Fitting a nanobody to a DUF1819 protein

The surface this nanobody covers is mostly helical, mixing prolines and leucines with charged side chains, and takes in the target's N-terminus. The target is a DUF1819 domain-containing protein from Gammaproteobacteria.

Target sequence: MNPAKQYLGDIIGGGIMLRESRLIAELLLSEPDVETWSQKIKNENMLQKTSVHSAKRFASTIKKRLEPMGKEFLADFIEADDIYATQLLLIAIMLNSPVVADFMKTELADAHRLCREKLDSHCWMEFYEQRSRVIPELTEYSESSIKKMGNNVIKVLADTQYLESGRSKILQTVFVQPETLAWVKKLEKPELIEALQIGR

Starting nanobody: EVQLVESGGGLVQPGRSLTLSCAASGFTFNISAMGWYRQAPGKQRELVAAIKNGDTEYIDSVRGRFTISRDNAKNSIYLQMNSLRPEDTALYYCARLEFSFTTGRFLPYWGQGTQVTVSS

Modelled complex:
Amino acid sequence: MNPAKQYLGDIIGGGIMLRESRLIAELLLSEPDVETWSQKIKNENMLQKTSVHSAKRFASTIKKRLEPMGKEFLADFIEADDIYATQLLLIAIMLNSPVVADFMKTELADAHRLCREKLDSHCWMEFYEQRSRVIPELTEYSESSIKKMGNNVIKVLADTQYLESGRSKILQTVFVQPETLAWVKKLEKPELIEALQIGR
Amino acid sequence: EVQLVESGGGLVQPGRSLTLSCAASGFTFNISAMGWYRQAPGKQRELVAAIKNGDTEYIDSVRGRFTISRDNAKNSIYLQMNSLRPEDTALYYCARLEFSFTTGRFLPYWGQGTQVTVSS
Repeated sequence: MNPAKQYLGDIIGGGIMLRESRLIAELLLSEPDVETWSQKIKNENMLQKTSVHSAKRFASTIKKRLEPMGKEFLADFIEADDIYATQLLLIAIMLNSPVVADFMKTELADAHRLCREKLDSHCWMEFYEQRSRVIPELTEYSESSIKKMGNNVIKVLADTQYLESGRSKILQTVFVQPETLAWVKKLEKPELIEALQIGR
Repeated sequence: EVQLVESGGGLVQPGRSLTLSCAASGFTFNISAMGWYRQAPGKQRELVAAIKNGDTEYIDSVRGRFTISRDNAKNSIYLQMNSLRPEDTALYYCARLEFSFTTGRFLPYWGQGTQVTVSS
């Protein structure tokens, strides 16, 4: 098993994608067969993308994040307001892409501990290079792919309010919903709690 | 506590098929990476196939012949082994895989194994 592929997961596929994720979650709960899935994504363009290739990529990324979470999680996610739904998506993203939790627990945590106003613009590339010393297979990705993954990590942090915006990268402290923390406990993933509560 | 129970091993002739099963308990199964390892006599234990979030990976020697699958409702993974060869003879282990940020490697939690013997 390629450790870099498991560490990065599908983060290259996009950030939070809340609108698309709500649509895919409803589709997943209907338990579609392959033909129904293809009809919704490709023929009906339910995600409203400009190309079939883009629609398939978004749908595949979101399916890989959400399907393993199970029906109870998906049901909660569908009923959630935007704040709770975004936090649930962050859980799913961190499980799919451990790099996100690792970045939060190291780089974001260090920035808070040092009382910095914002993340440095080179933070992701330096982080990635440092992790490549532990996971050598990370060097197998192109520079453009590494930059895209970093942009998506920053976008996830901005969309989940750990950063004010992707441009400013100003650090913020997030109030994690009690329901979000209850899911982390139910999933038996205590390492997610540390990441979620960074800056407290 | 994590429990992994393999079954379905046996003695088969070359070219035949077997399906291995693994029942899991004691952890949140549906979000866990799972795999099958094997250990031939005198050799190191090696990963054969892995599954996470519907993504599968195989070593080259079994690609196209073996298929890993999972059923989250039954907390089970399976290994369909087709076109078996004598070199597939090994003790096959079900494993829960946990990624370690410290080592950059998957740390398997093992079952007890089920023997597969491919012989004329």

All structures here are computer models, and the binding effects are predicted from them rather than measured. Numbering is sequential along each chain and follows no antibody scheme. Each design is built from and compared with the best so far, the incumbent.

What does N30S do in CDR1, where Asn30 only grazes the target's Pro68 and Gly70? It is predicted to be neutral, and the starting design stays. Serine rests against Pro68 and hydrogen-bonds to its backbone, without evident benefit.

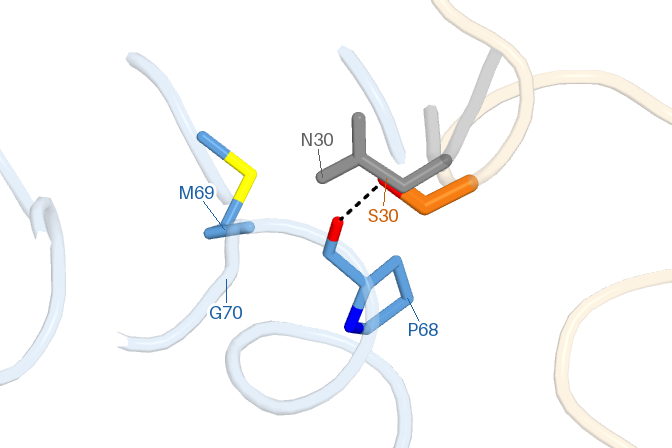
N30S beside target Pro68, Met69 and Gly70, with the old side chain gray, the new one orange and target residues blue. Dashes in these pictures mark polar contacts in a single prediction; the description keeps to bonds found in a majority of the models.

How about K52Y+F101Y? Lys52 in CDR2 brushes the target's Gln6 and Leu95, while Phe101 in CDR3 lies against its Tyr7, Pro98 and Asp102. The predicted effect is positive, making this the incumbent. Tyr52 meets Gln6 and hydrogen-bonds to the Leu95 backbone; Tyr101 keeps the old contacts and bonds to the Pro98 backbone. Either tyrosine could be responsible.

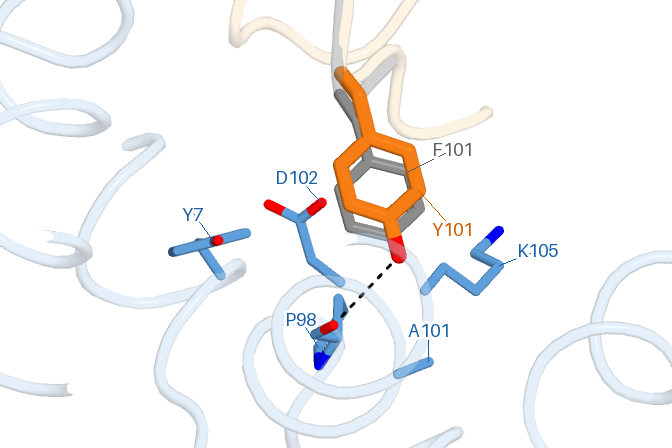
F101Y with target Tyr7, Pro98, Ala101, Asp102 and Lys105.

In CDR1, Thr28 touches the target's Leu187 and hydrogen-bonds to that residue's backbone and to Glu188. What follows from T28V? It is expected to enhance affinity and is kept. Valine leans on both residues without those bonds, and the binder's Ile31 gains target Met69, though its Tyr101 loses the backbone bond. Compact nonpolar contact seems to suit this spot.

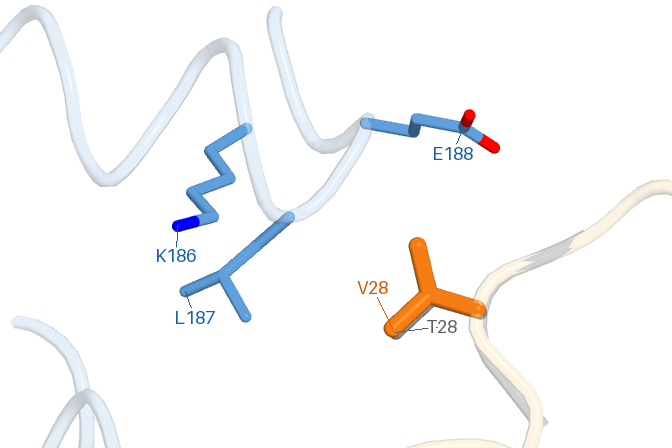
T28V with target Lys186, Leu187 and Glu188.

What would you expect from N30I+F106N? The binder's Asn30 now bonds to the target's Pro68 backbone, and Phe106 in CDR3 covers target Met1 and Gln6. This is a far poorer predicted binder, and it is dropped. Ile30 touches Pro68 without the bond, while Asn106 offers just a hydrogen bond to Gln6. Losing the ring may be costly, but neither swap is tested alone.

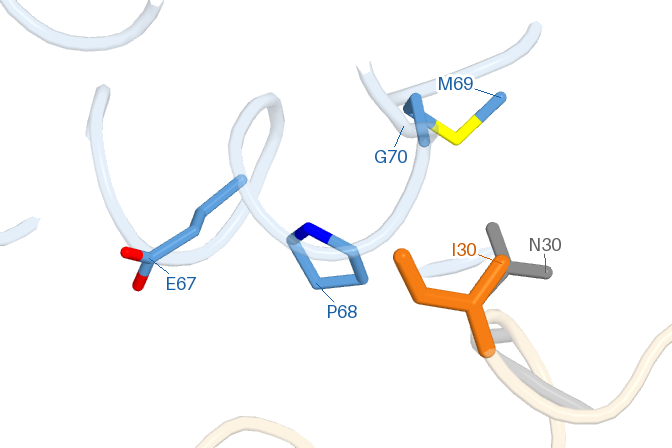
N30I with target Glu67, Pro68, Met69 and Gly70.

And V28M+F106Y, with Val28 against the target's Leu187 and Glu188 and Phe106 against its Met1 and Gln6? The pair is predicted to be strongly deleterious, so the incumbent stands. Met28 retains only Leu187, while Tyr106 adds target Pro3 and hydrogen bonds to Gln6 and the Asn2 backbone. Methionine may fit badly, or the hydroxyl may be costly to bury; the contacts alone do not explain so large a drop.

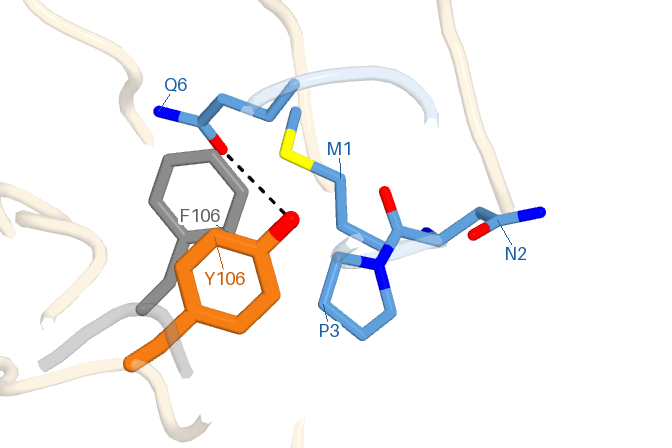
F106Y with target Met1, Asn2, Pro3 and Gln6.

Gly104 in CDR3 skims the target's Pro3, Val134 and Ile135. How does G104P fare? It is predicted to be beneficial and is carried forward. Proline settles against target Arg131 and Val134, and the binder's Tyr101 gains target Ala101 and Glu191, although some contacts elsewhere go. Proline probably helps by supplying nonpolar surface and restraining the loop.

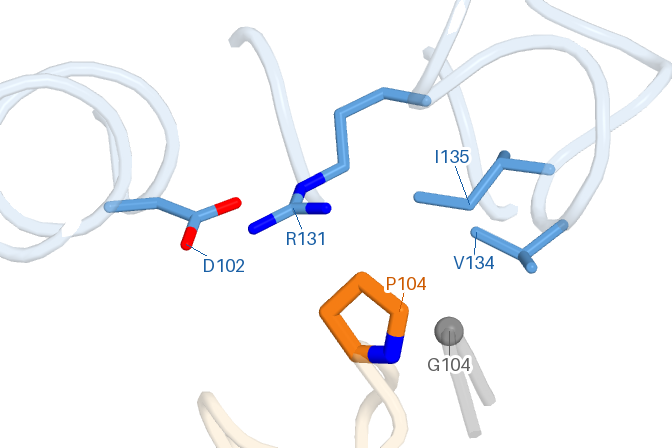
G104P with target Asp102, Arg131, Val134 and Ile135.

What happens when E57D shortens an acid in CDR2? Glu57 touches the target's Met1, bonds to its Asn2 backbone and forms a salt bridge with its Lys5. The predicted effect is neutral, so glutamate stays. Aspartate keeps all but the salt bridge, suggesting that this charge pair contributes little.

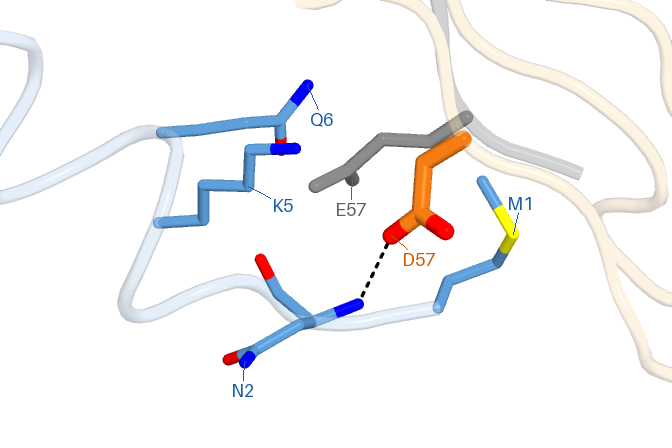
E57D with target Met1, Asn2, Lys5 and Gln6.

Where does N30S+D55N lead? Asn30 bonds to the target's Pro68 backbone, while Asp55 in CDR2 forms a salt bridge with target Lys64 but lies near the like-charged Asp10. Predicted affinity is about unchanged, and neither swap is kept. Ser30 preserves the backbone bond and Asn55 hydrogen-bonds to Lys64. Relief from repulsion may offset the lost attraction.

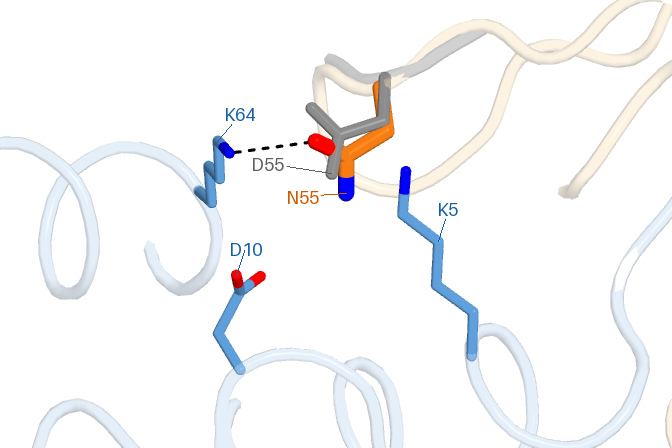
D55N with target Lys5, Asp10 and Lys64.

Ile31 in CDR1 sits among the target's Met69, Leu95, Leu187 and Lys189. What comes of trimming it with I31V? The swap is predicted to be neutral, leaving the incumbent in place. Valine gives up Lys189 but holds the hydrophobic partners, which probably matter more.

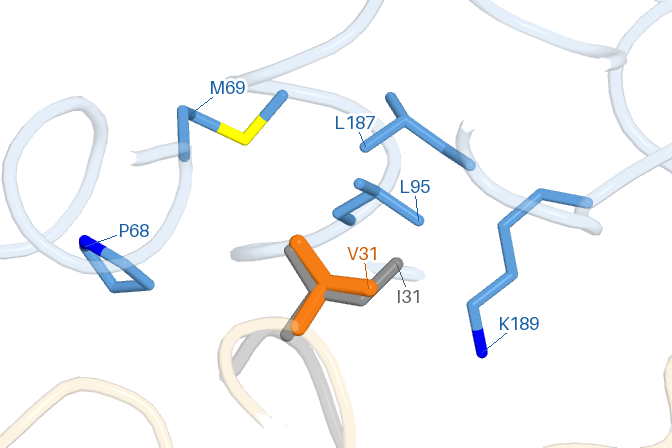
I31V with target Pro68, Met69, Leu95, Leu187 and Lys189.

What about E57T+E98L? Glu57 engages the target's Met1, Asn2 and Lys5, while Glu98 in CDR3 forms a salt bridge with target Lys189, close to Glu191. The design is expected to reduce affinity and is set aside. Thr57 keeps only Met1, and Leu98 scarcely reaches Lys189. Since the Lys5 bridge looked dispensable, the lost Asn2 bond or Lys189 bridge is the likelier cause.

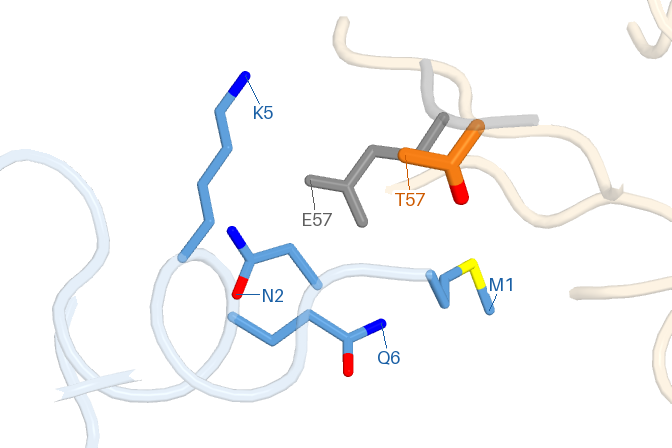
E57T with target Met1, Asn2, Lys5 and Gln6.

How does V28T+Y101W compare? Val28 contacts the target's Leu187 and Glu188, and Tyr101 its Pro98, Ala101, Asp102 and Glu191. The predicted effect is strongly negative, and both swaps are discarded. Thr28 recovers its hydrogen bonds, and Trp101 spreads onto target Lys105 and Leu192 as well. Threonine already trailed valine, so it probably bears some blame; tryptophan's share is unknown.

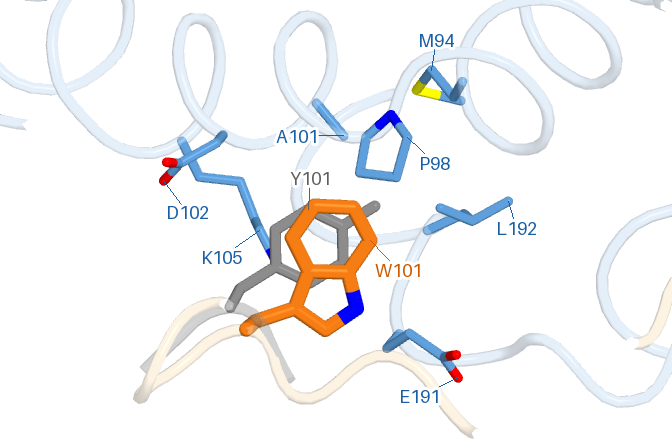
Y101W with target Pro98, Ala101, Asp102, Lys105, Glu191 and Leu192.

Neither Ala33 in CDR1 nor Gly54 in CDR2 has a lasting contact with the target. What will A33L+G54S do? It gives a better predicted binder, the new incumbent. Leu33 reaches target Gln6, while Ser54 remains without a partner. The binder's Tyr52 and Asn53 trade target Leu95 and Asn96 for Pro68 and Glu67, respectively. The gain could come from leucine's reach or from this shift in CDR2.

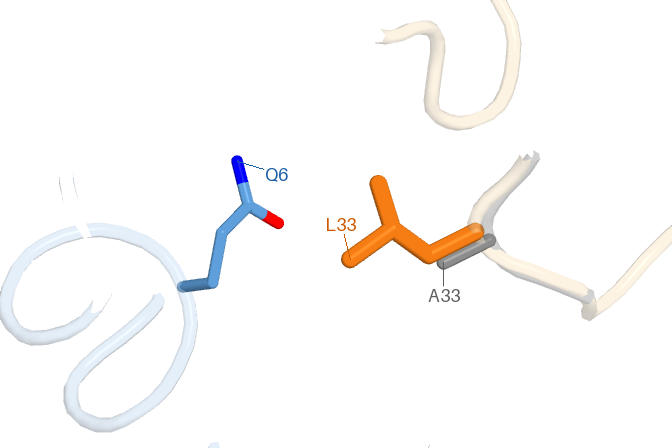
A33L with target Gln6.

What of Y52F+P104D, with Tyr52 resting on the target's Pro68 and Pro104 on its Arg131 and Val134? This is expected to reduce affinity sharply and is not adopted. Phe52 only brushes target Gln6 and Leu95. Asp104 meets target Pro3 and Ile135, but lies near the negative Glu137. Repulsion, a looser loop and the missing hydroxyl are all plausible causes.

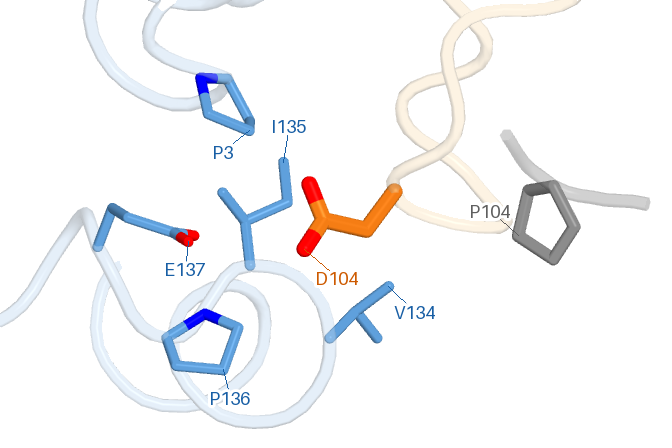
P104D with target Pro3, Val134, Ile135 and Glu137, the old binder overlaid on the new pose.

In CDR2, Asn53 hydrogen-bonds to the target's Glu67 and touches its Pro68. Which way does N53I go? It is predicted to be deleterious, so asparagine remains. Isoleucine keeps Pro68, but its side chain cannot bond to Glu67, and the binder's Tyr52 slips off Pro68. This position appears to want a polar group.

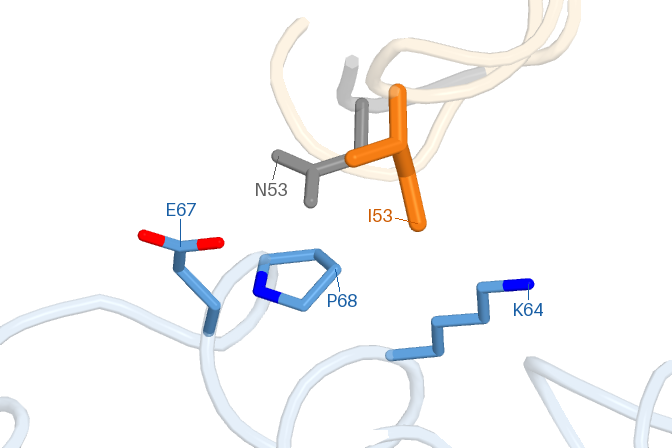
N53I with target Lys64, Glu67 and Pro68.

What does D55G+Y101R bring? Asp55 now only grazes the target's Lys64, whereas Tyr101 lies against its Pro98, Ala101, Asp102, Lys105, Glu191 and Leu192. The result is a much poorer predicted binder, and the incumbent holds. Gly55 has no steady partner, and Arg101 merely skims Glu191 despite the acids available. Vacating that patch is the likelier cause, though the swaps come together.

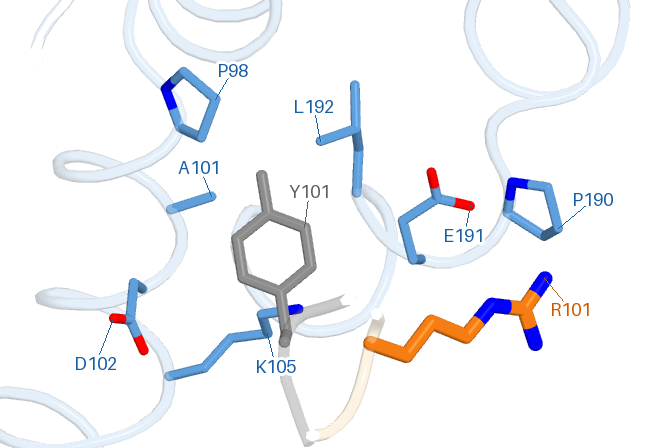
Y101R with target Pro98, Ala101, Asp102, Lys105, Glu191 and Leu192.

How does Y101I fare alone, replacing the tyrosine on that same patch? Its predicted effect is strongly negative, and tyrosine stays. Isoleucine reaches only target Pro98 and Asp102, and the binder's Glu98 loses its salt bridge. Hydrophobicity alone seems no substitute for a broad ring.

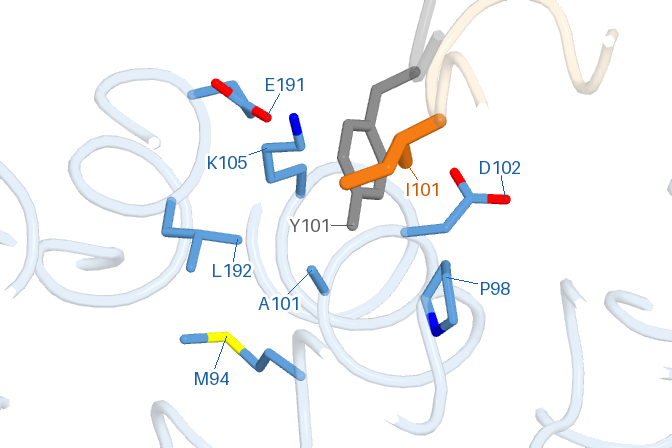
Y101I with target Pro98, Ala101, Asp102, Lys105, Glu191 and Leu192.

The best design overall carries T28V+A33L+K52Y+G54S+F101Y+G104P. It is a far better predicted binder than the start, with a confidently modelled interface.

Final nanobody: EVQLVESGGGLVQPGRSLTLSCAASGFVFNISLMGWYRQAPGKQRELVAAIYNSDTEYIDSVRGRFTISRDNAKNSIYLQMNSLRPEDTALYYCARLEFSYTTPRFLPYWGQGTQVTVSS

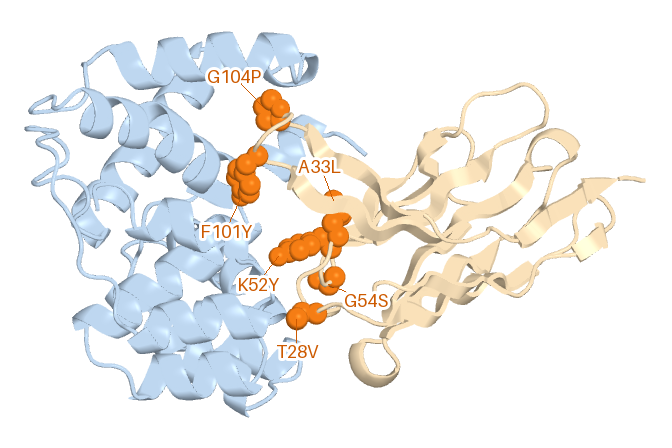
The final complex, with the target pale blue, the binder pale orange and side chains that differ from the start as orange spheres.

So what does this target want? In CDR1, the predictions favor compact nonpolar side chains: Val28 against the target's Leu187, and isoleucine or valine at 31 against its Met69, Leu95 and Leu187. In CDR3, they favor Tyr101 across the target patch from Pro98 to Leu192, and Pro104 against its Arg131 and Val134. The binder's Phe99 and Phe106 supply rings near the target's N-terminus, while framework Leu47 covers target Met1. In CDR2, they favor a polar Asn53 facing target Glu67 and accept either acid at 57. The binder's Leu33, Tyr52 and Ser54 are supported only as members of pairs.

The predictions argue against isoleucine at binder positions 53 and 101. Less certainly, since the evidence comes from paired swaps, they discourage methionine at 28, arginine or tryptophan at 101, an acid at 104, replacing Phe106, and removing the acids at 57 and 98 together.